# Reshaping an antibody interface on a small helical protein

The target is a DUF1844 domain-containing protein from a Vulcanimicrobiota bacterium.

Target sequence: MPTVDRMLLEIITTLMLSAHAYLGESPERAADPPSAEIAIDVASVAFERVKERLSSDERLALVQMLTDIRLLYVRKRDA

Starting antibody, HC then LC, each numbered sequentially from its first residue: VH: EVQLVESGGGLVQPGGSLRLSCAASGYTFSKYRMHWVRQAPGKGLEWVGYNYLEEGFINYNEKFKGRFTISSDKSKNTAYLQMNSLRAEDTAVYYCSRGNSFRPFDYWGQGTLVTVSS VL: DIQMTQSPSSLSASVGDRVTITCRASQAIYYFLAWYQQKPGKAPKLLIYSAFFLQTGVPSRFSGSGSGTDFTLTISSLQPEDFATYYCQEFFSVRYTFGQGTKVEIK

Modelled complex:
Amino acid sequence: MPTVDRMLLEIITTLMLSAHAYLGESPERAADPPSAEIAIDVASVAFERVKERLSSDERLALVQMLTDIRLLYVRKRDA
Amino acid sequence: EVQLVESGGGLVQPGGSLRLSCAASGYTFSKYRMHWVRQAPGKGLEWVGYNYLEEGFINYNEKFKGRFTISSDKSKNTAYLQMNSLRAEDTAVYYCSRGNSFRPFDYWGQGTLVTVSS
Amino acid sequence: DIQMTQSPSSLSASVGDRVTITCRASQAIYYFLAWYQQKPGKAPKLLIYSAFFLQTGVPSRFSGSGSGTDFTLTISSLQPEDFATYYCQEFFSVRYTFGQGTKVEIK
């Protein structure tokens, strides 16, 4: 049975991939920045709740992913 | 259009040093990671490291830590790979490539050959 | 570090064949896998990012599938220009580990 830490890591990564797709970076979906914002917000909250339980490598990976998706969101929102 | 152009390769003796450059154009330099990837003749691809100016991150393949240094000059849109204490096994084509957390190596330069030989 | 193992190391196929290449990660990388094509004397070219998504300009005969640790690149109808070496690469761990490559030869 996966721990809550592993479950939240799965959720965070899935939400960030979904947000990336909602920002027009995937042929699978039409751009939908409001849905991307929801995905980013929930992923951010989940990360804050779990980050002290992650390895330093995992924490670095998620920080970089969140940074990248937030920058993309701002670019797409302001375009 | 995105363009990446490596330069600075050549022949160098074991124990020597060489600095490679990667000139970037067609995008906002600081908003992407700039990676170095090498490929020894007839071999596969091996990641060397990256610099990510937006967050101030530099990360290395542990194999090269201490001998190779990655840096950038934002005013010139140029990344550098400083290679010291070179060995014969460092002979490879060295590529630069940009990416982010979702699209890791979307554009590559043409590569520059480094040959380490007596 | 994450180990990336490709299978097979090489294959021969005829034009029109369906070709599959697999890639296995030694630990979970979720969807953060890319596939590259490299022709002799050229830089690698991104084909698939985030396990499924086709890079701009890549023909639709290329597709990717999988998640977690097991991933597949498929060429639905092999063309003469698809003779190349194919690499998978993880980008979750921020170590950017490549598979050893799969050489595809046209019979």

Every structure and every binding effect described here was computed by a model; none was measured in a laboratory.

## LC CDR3, facing M65

Trial 1 made one swap in the starting antibody, the first template: F92V in LC CDR3. It was predicted to be strongly deleterious, so the template stayed as it was. In the template, the F92 ring lay against the target's M65. With valine there, the model settled on no trustworthy arrangement, so the new contacts cannot be read. A plausible inference is that valine, smaller and without a ring, could not fill the space that phenylalanine had occupied beside the methionine.

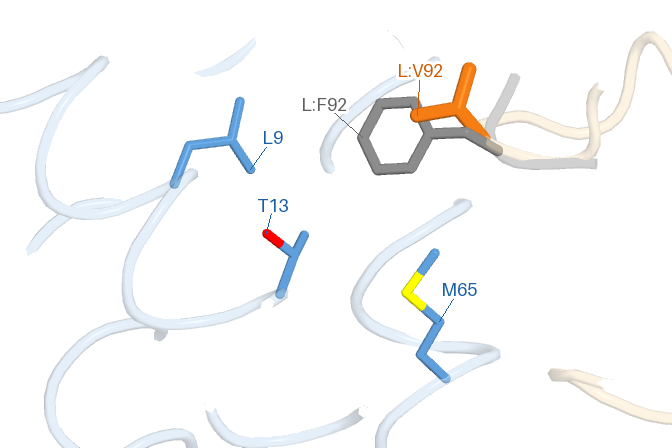
LC F92V, with the old side chain in gray, the new one in orange and target residues L9, T13 and M65 in blue. Throughout, dashed lines are the polar contacts of just the one model drawn; the text goes by what most predictions agree on, which may be fewer bonds.

## HC CDR1, at the R75 edge

Trial 2 changed K31Y in HC CDR1. The swap was predicted to be beneficial, and Y31 was carried forward into a new template. K31 had made no lasting contact with the target, whereas Y31 rested against the target's R75. The likely reason is charge: lysine and arginine are both positive and repel, while an aromatic ring sits comfortably beside an arginine. Elsewhere, HC F102 picked up contacts with M65 and D68, and LC Y30 let go of T13.

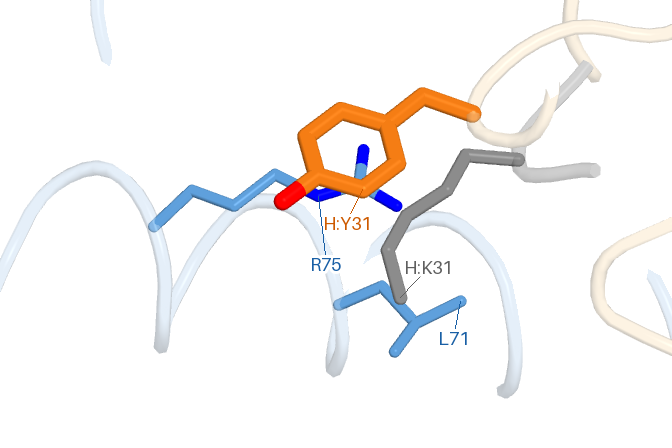
HC K31Y beside target residues L71 and R75.

## HC CDR2 and the loops around it

Trial 3 combined four swaps: HC Y52L in CDR2, HC R103G in CDR3, LC Y49F in the framework and LC S50A in CDR2. Together they were expected to reduce affinity severely, and the template was kept. The antibody shifted on the target. Y52 had hydrogen-bonded to D68 and R103 had formed a salt bridge with E25; L52 and G103 held nothing steadily. HC E55 also lost T67, and HC S101 lost M65 and its backbone hydrogen bond to D68.

The LC swaps did find new partners, F49 against L9 and E10, and A50 against T13, while HC F102 gained L17. Losing the attraction between R103 and the acidic E25 may have mattered, but with four changes made at once, no single one can be blamed.

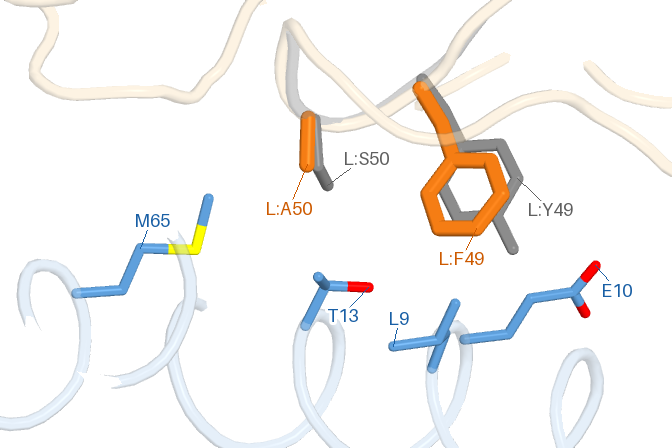
LC Y49F and S50A near target residues L9, E10, T13 and M65.

Trial 4 took HC Y52F alone. It was predicted to be neutral, so the template did not change. Phenylalanine lacks tyrosine's hydroxyl, and the hydrogen bond to D68 went with it. The ring still grazed T67, D68 and L71. This suggests that the hydrogen bond was adding little to the modelled affinity.

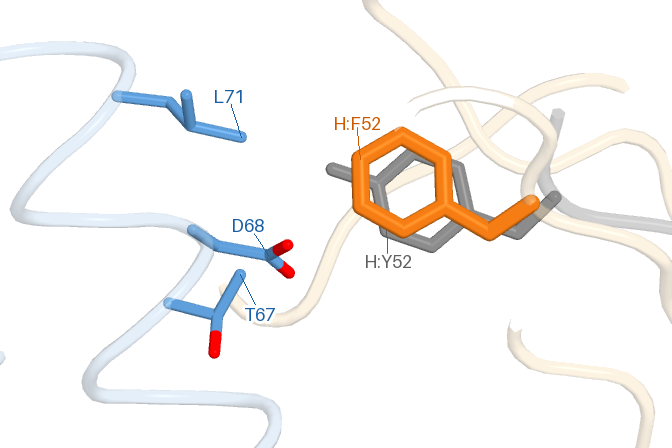
HC Y52F near target residues T67, D68 and L71.

## LC CDR3, over L60

Trial 5 swapped V94L in LC CDR3. The modelled interface neither improved nor deteriorated noticeably, and V94 stayed in the template. Valine had packed against L60; leucine did the same and reached Q64 too. Around it, HC E54 formed a salt bridge with R75 and LC F92 touched A61, while HC F102 lost D68. Both side chains are aliphatic, which probably explains why the exchange made so little difference.

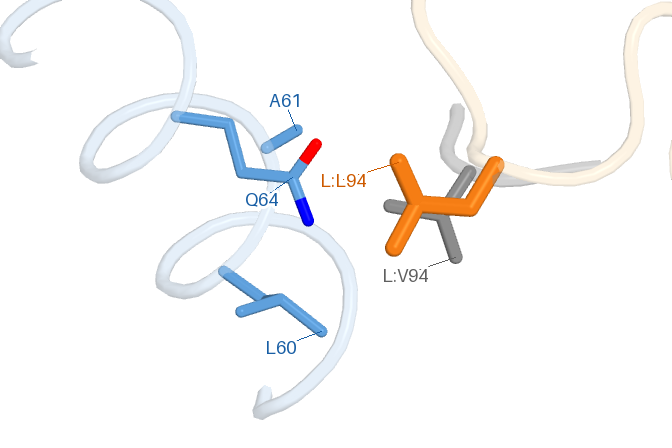
LC V94L near target residues L60, A61 and Q64.

## HC CDR3, in the middle of the interface

Trial 6 changed F102S in HC CDR3. This was predicted to be deleterious, and F102 was retained. The phenylalanine had touched M16, H20, M65, D68 and I69. Serine kept only H20, though it added a hydrogen bond to E25. Nearby, HC S101 hydrogen-bonded to H20, LC Y30 regained T13 and LC F52 met L17. The inference is that these mostly polar gains did not make up for the lost hydrophobic contact with M16, M65 and I69.

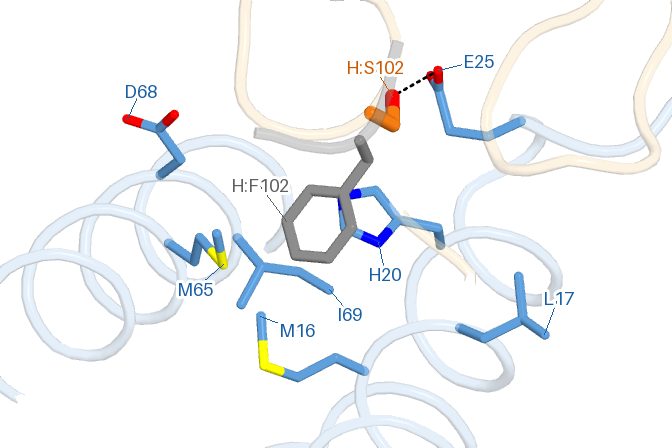
HC F102S near target residues M16, L17, H20, E25, M65, D68 and I69.

Trial 7 brought together HC F57W in CDR2, HC N100S in CDR3, LC F32Y in CDR1 and LC F92Y in CDR3. The set was predicted to be strongly deleterious, leaving the template in place. Before the swaps, F57 packed on Q64, N100 just brushed D68, F32 sat among T13, L17 and M65, and F92 lay on M65. Afterwards the model gave no reliable placement, so there are no contacts to explain the drop and no way to divide it among the four.

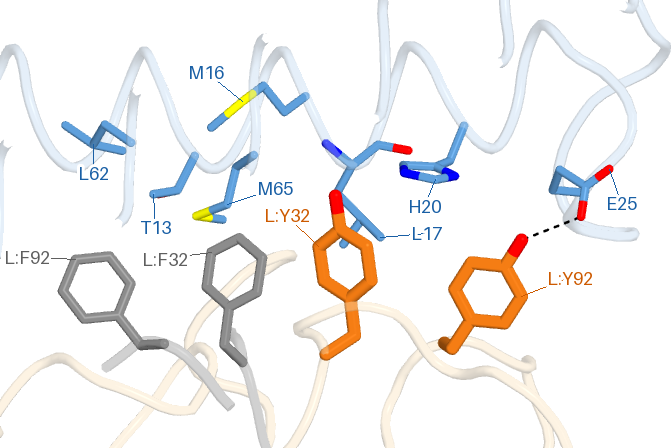
LC F32Y and F92Y near target residues T13, M16, L17, H20, E25, L62 and M65.

Trial 8 also joined four swaps: HC Y52N and E55Y, both in CDR2, with LC F32Y in CDR1 and V94Q in CDR3. Affinity was expected to fall sharply, and none of them was adopted. Many contacts nevertheless looked sound. Y55 still packed on T67, Q94 still met L60, and Y32 kept T13 and M65 while its side chain gained a hydrogen bond to the backbone of T13. HC E54 paired with R75, LC Y30 regained T13 and LC F92 gained A61.

On the losing side, N52 merely skimmed Q64 instead of hydrogen-bonding to D68, LC Y32 no longer packed on L17, and HC F102 lost D68. Asparagine's lack of an aromatic ring at 52 may have contributed, but the contacts do not account for so large a fall.

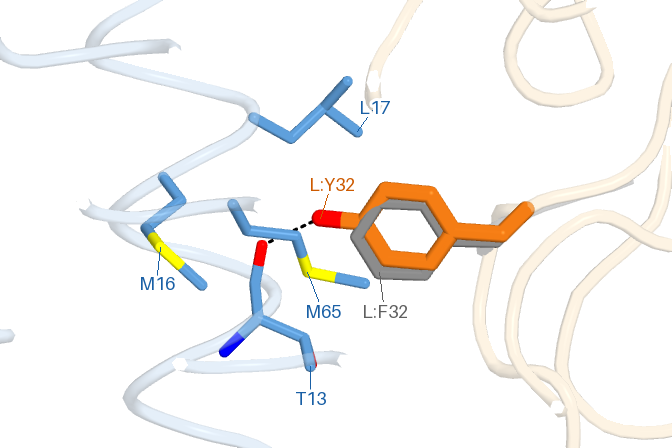
LC F32Y near target residues T13, M16, L17 and M65.

## LC CDR1, across L9 to L17

Trial 9 replaced LC Y30 in CDR1 with glycine, Y30G. The swap was predicted to be deleterious, and Y30 remained. Its ring had packed against L9 and E10. Glycine has no side chain with which to replace those contacts, the simplest explanation for the loss. LC F92 also came away from M65. Some compensation appeared on HC, where E55 hydrogen-bonded to T67, F57 reached L60 and S101 hydrogen-bonded to the backbone of M65.

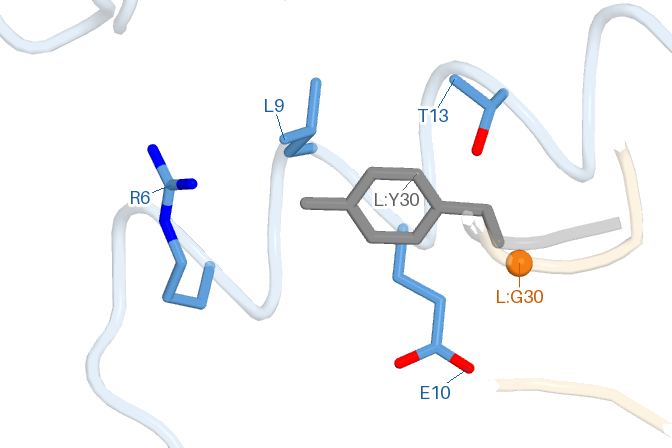
LC Y30G near target residues R6, L9, E10 and T13.

Trial 10 paired two HC CDR3 swaps, S101D and F102V, with LC Y31W in CDR1 and LC Y49L in the framework. The combination was predicted to be neutral, and the template was kept. The antibody, however, docked differently. S101 had contacted M65 and D68; D101 instead packed on A21, hydrogen-bonded to S26 and formed a salt bridge with R29, with the like-charged E28 close by. V102 gave up F102's broad set of contacts for L17 alone.

W31 spread over M16, L17, M65 and D68, where Y31 had touched only L17, and L49 found no lasting contact. The large tryptophan may have offset some of the losses, but with the pose changed, the swaps cannot be weighed one by one.

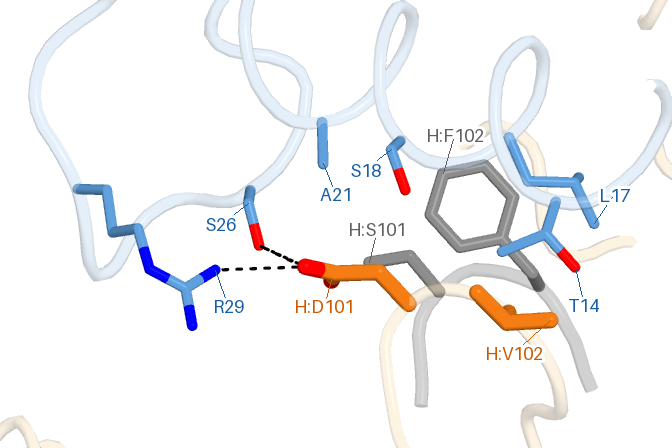
HC F102V and S101D near target residues T14, L17, S18, A21, S26 and R29.

## HC CDR2 and LC CDR3, side by side

Trial 11 made the swap E55A in HC CDR2. It was predicted to be beneficial, and A55 joined Y31 in the new template. E55 had packed on T67; the smaller alanine only just reached T67 and L71. Meanwhile, HC E54 formed a salt bridge with R75, HC F57 packed on T67 and LC Y30 on T13, though HC F102 lost D68. One inference is that E55 had carried a negative charge with no positive partner, so removing it cost little.

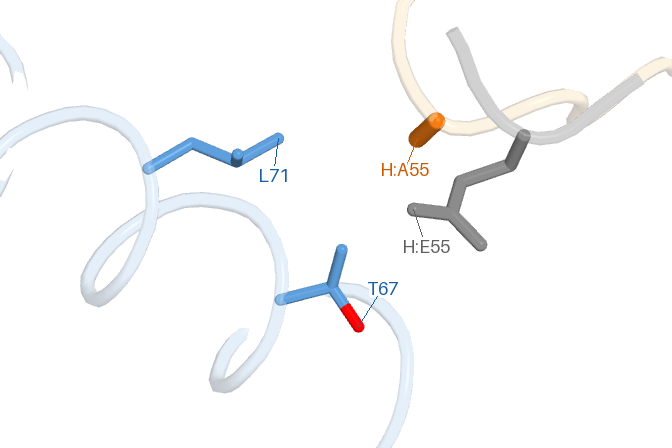
HC E55A near target residues T67 and L71.

Trial 12 returned to LC CDR3 with V94I. The prediction was neutral, and valine stayed. In the current template V94 touched L60, A61 and Q64; isoleucine held the first two and dropped Q64. As with leucine earlier, one aliphatic side chain seemed to serve about as well as another.

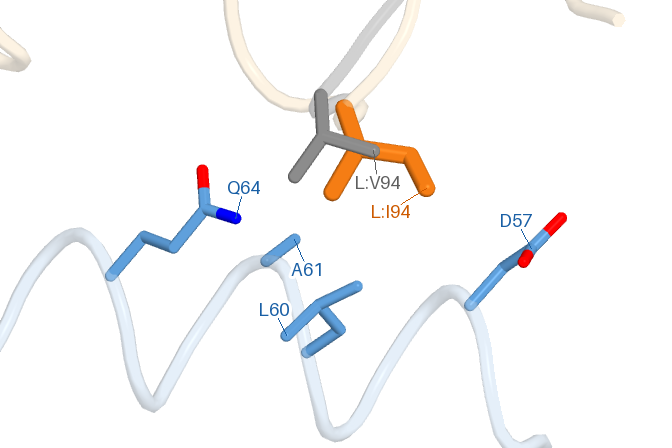
LC V94I near target residues D57, L60, A61 and Q64.

## LC CDR1 and HC CDR3, around T13

Trial 13 made four swaps together: HC Y52F in CDR2, and Y30N, Y31K and F32Y in LC CDR1. The modelled interface improved, and all four entered the template. N30 gave up Y30's packing on L9, E10 and T13, but its side chain hydrogen-bonded to the backbone of E10 and to T13 and T14. Y32 kept F32's contacts with T13, L17 and M65 and added a hydrogen bond to the backbone of T13.

K31 lost a hydrogen bond to E10 and most of its hold on L17. F52 no longer hydrogen-bonded to D68 and R75, but packed on D68 and L71. LC F53 gained P27, and LC F92 moved from M65 to L9 and T13. The new polar contacts in CDR1 probably helped, although the gain belongs to the set and not to any one member.

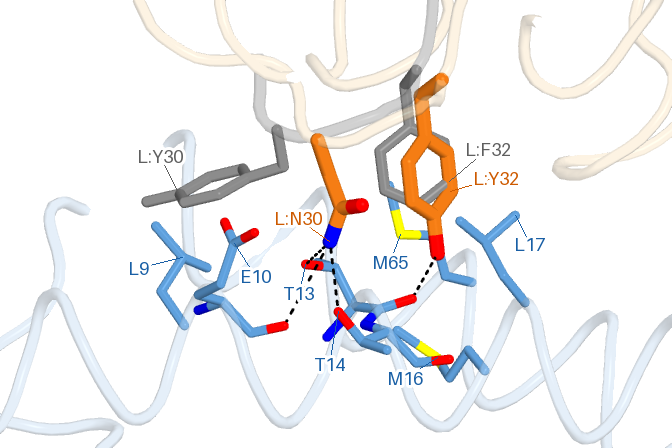
LC Y30N and F32Y near target residues L9, E10, T13, T14, M16, L17 and M65.

Trial 14 tested Y32V in LC CDR1. It was predicted to be strongly deleterious, and Y32 was kept. Valine held none of tyrosine's contacts with T13, L17 and M65. HC N59 lost its hydrogen bond to Q64, and LC F53 lost S26 and P27, while HC F102 gained only L17. Valine is probably too small to do the work of the ring.

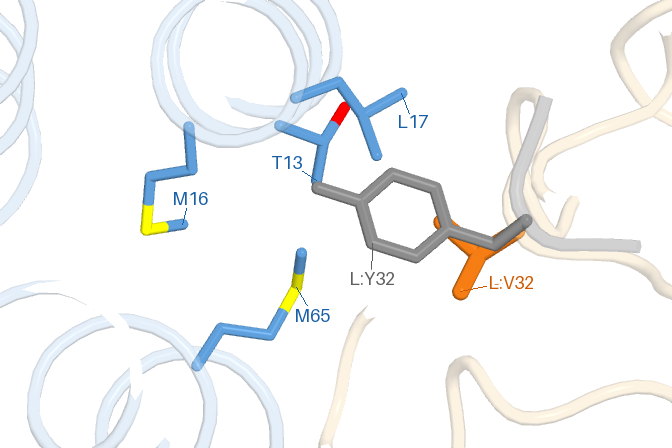
LC Y32V near target residues T13, M16, L17 and M65.

Trial 15 put asparagine at HC 102, F102N. The effect was predicted to be neutral, so F102 stayed. Asparagine lost M16, M65 and I69 but kept H20, and its side chain hydrogen-bonded to the backbone of E25. HC N100 also bonded to E25, HC S101 to H20, and LC N30 packed on T13. These polar contacts may have balanced the lost hydrophobic ones. Serine had also reached E25 yet fared worse, in an earlier template, so the contacts alone do not settle the matter.

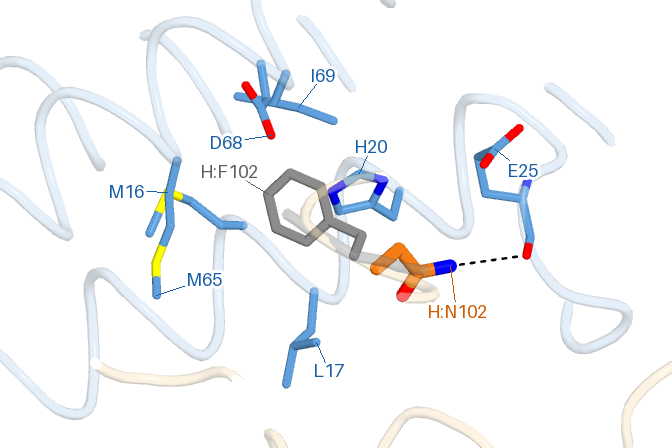
HC F102N near target residues M16, L17, H20, E25, M65, D68 and I69.

Trial 16 tried Y32N in LC CDR1. Affinity was expected to drop severely, and the template stood. Asparagine only skimmed T13, L17 and M65 and lost the hydrogen bond to T13's backbone. LC N30 exchanged its hydrogen bond to T13 for packing, LC V94 lost D57, and HC F102 gained L17. Being polar did not rescue the position, which again points to the missing ring.

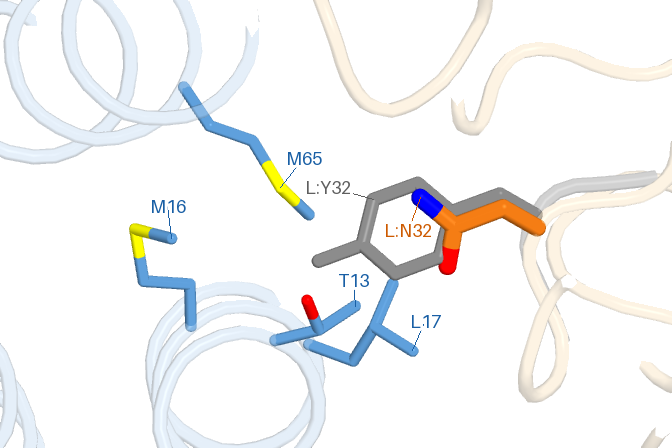
LC Y32N near target residues T13, M16, L17 and M65.

## The design that came through

The best design overall was the template set in trial 13. It carries K31Y, Y52F and E55A in HC, and Y30N, Y31K and F32Y in LC. It is predicted to bind far better than the starting antibody.

Final antibody, HC then LC: VH: EVQLVESGGGLVQPGGSLRLSCAASGYTFSYYRMHWVRQAPGKGLEWVGYNFLEAGFINYNEKFKGRFTISSDKSKNTAYLQMNSLRAEDTAVYYCSRGNSFRPFDYWGQGTLVTVSS VL: DIQMTQSPSSLSASVGDRVTITCRASQAINKYLAWYQQKPGKAPKLLIYSAFFLQTGVPSRFSGSGSGTDFTLTISSLQPEDFATYYCQEFFSVRYTFGQGTKVEIK

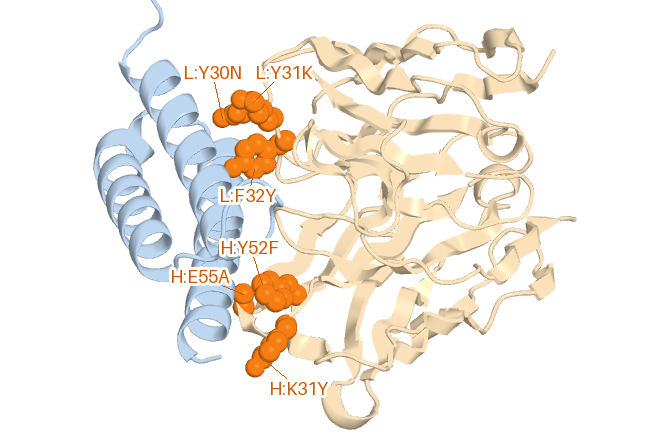
The whole final complex, with the target in pale blue, the antibody in pale orange and the side chains that differ from the start as orange spheres.

## What this target wants from a binder

The predictions favor an aromatic ring at LC 32, set among T13, L17 and M65. Phenylalanine and tyrosine both appeared in successful templates, while valine and asparagine were each strongly harmful. LC 92 also favors phenylalanine: valine was costly, and tyrosine was tried only within a failed set. LC 94, over L60, accepts valine, leucine or isoleucine; glutamine remains unresolved. At LC 30, glycine is best avoided, while asparagine looks promising but was tested only in company.

On HC, tyrosine is favored over lysine at 31, beside the positive R75. Position 52 takes tyrosine or phenylalanine equally well, whereas leucine and asparagine appeared only in failed sets. Alanine is preferred to glutamate at 55. At 102, phenylalanine or asparagine is expected to serve, and serine is not.

The final model also pairs opposite charges: HC R33 with D68, HC R103 with E25, HC E54 with R75 and LC R95 with D57. Keeping them is sensible, but no trial tested any of them alone.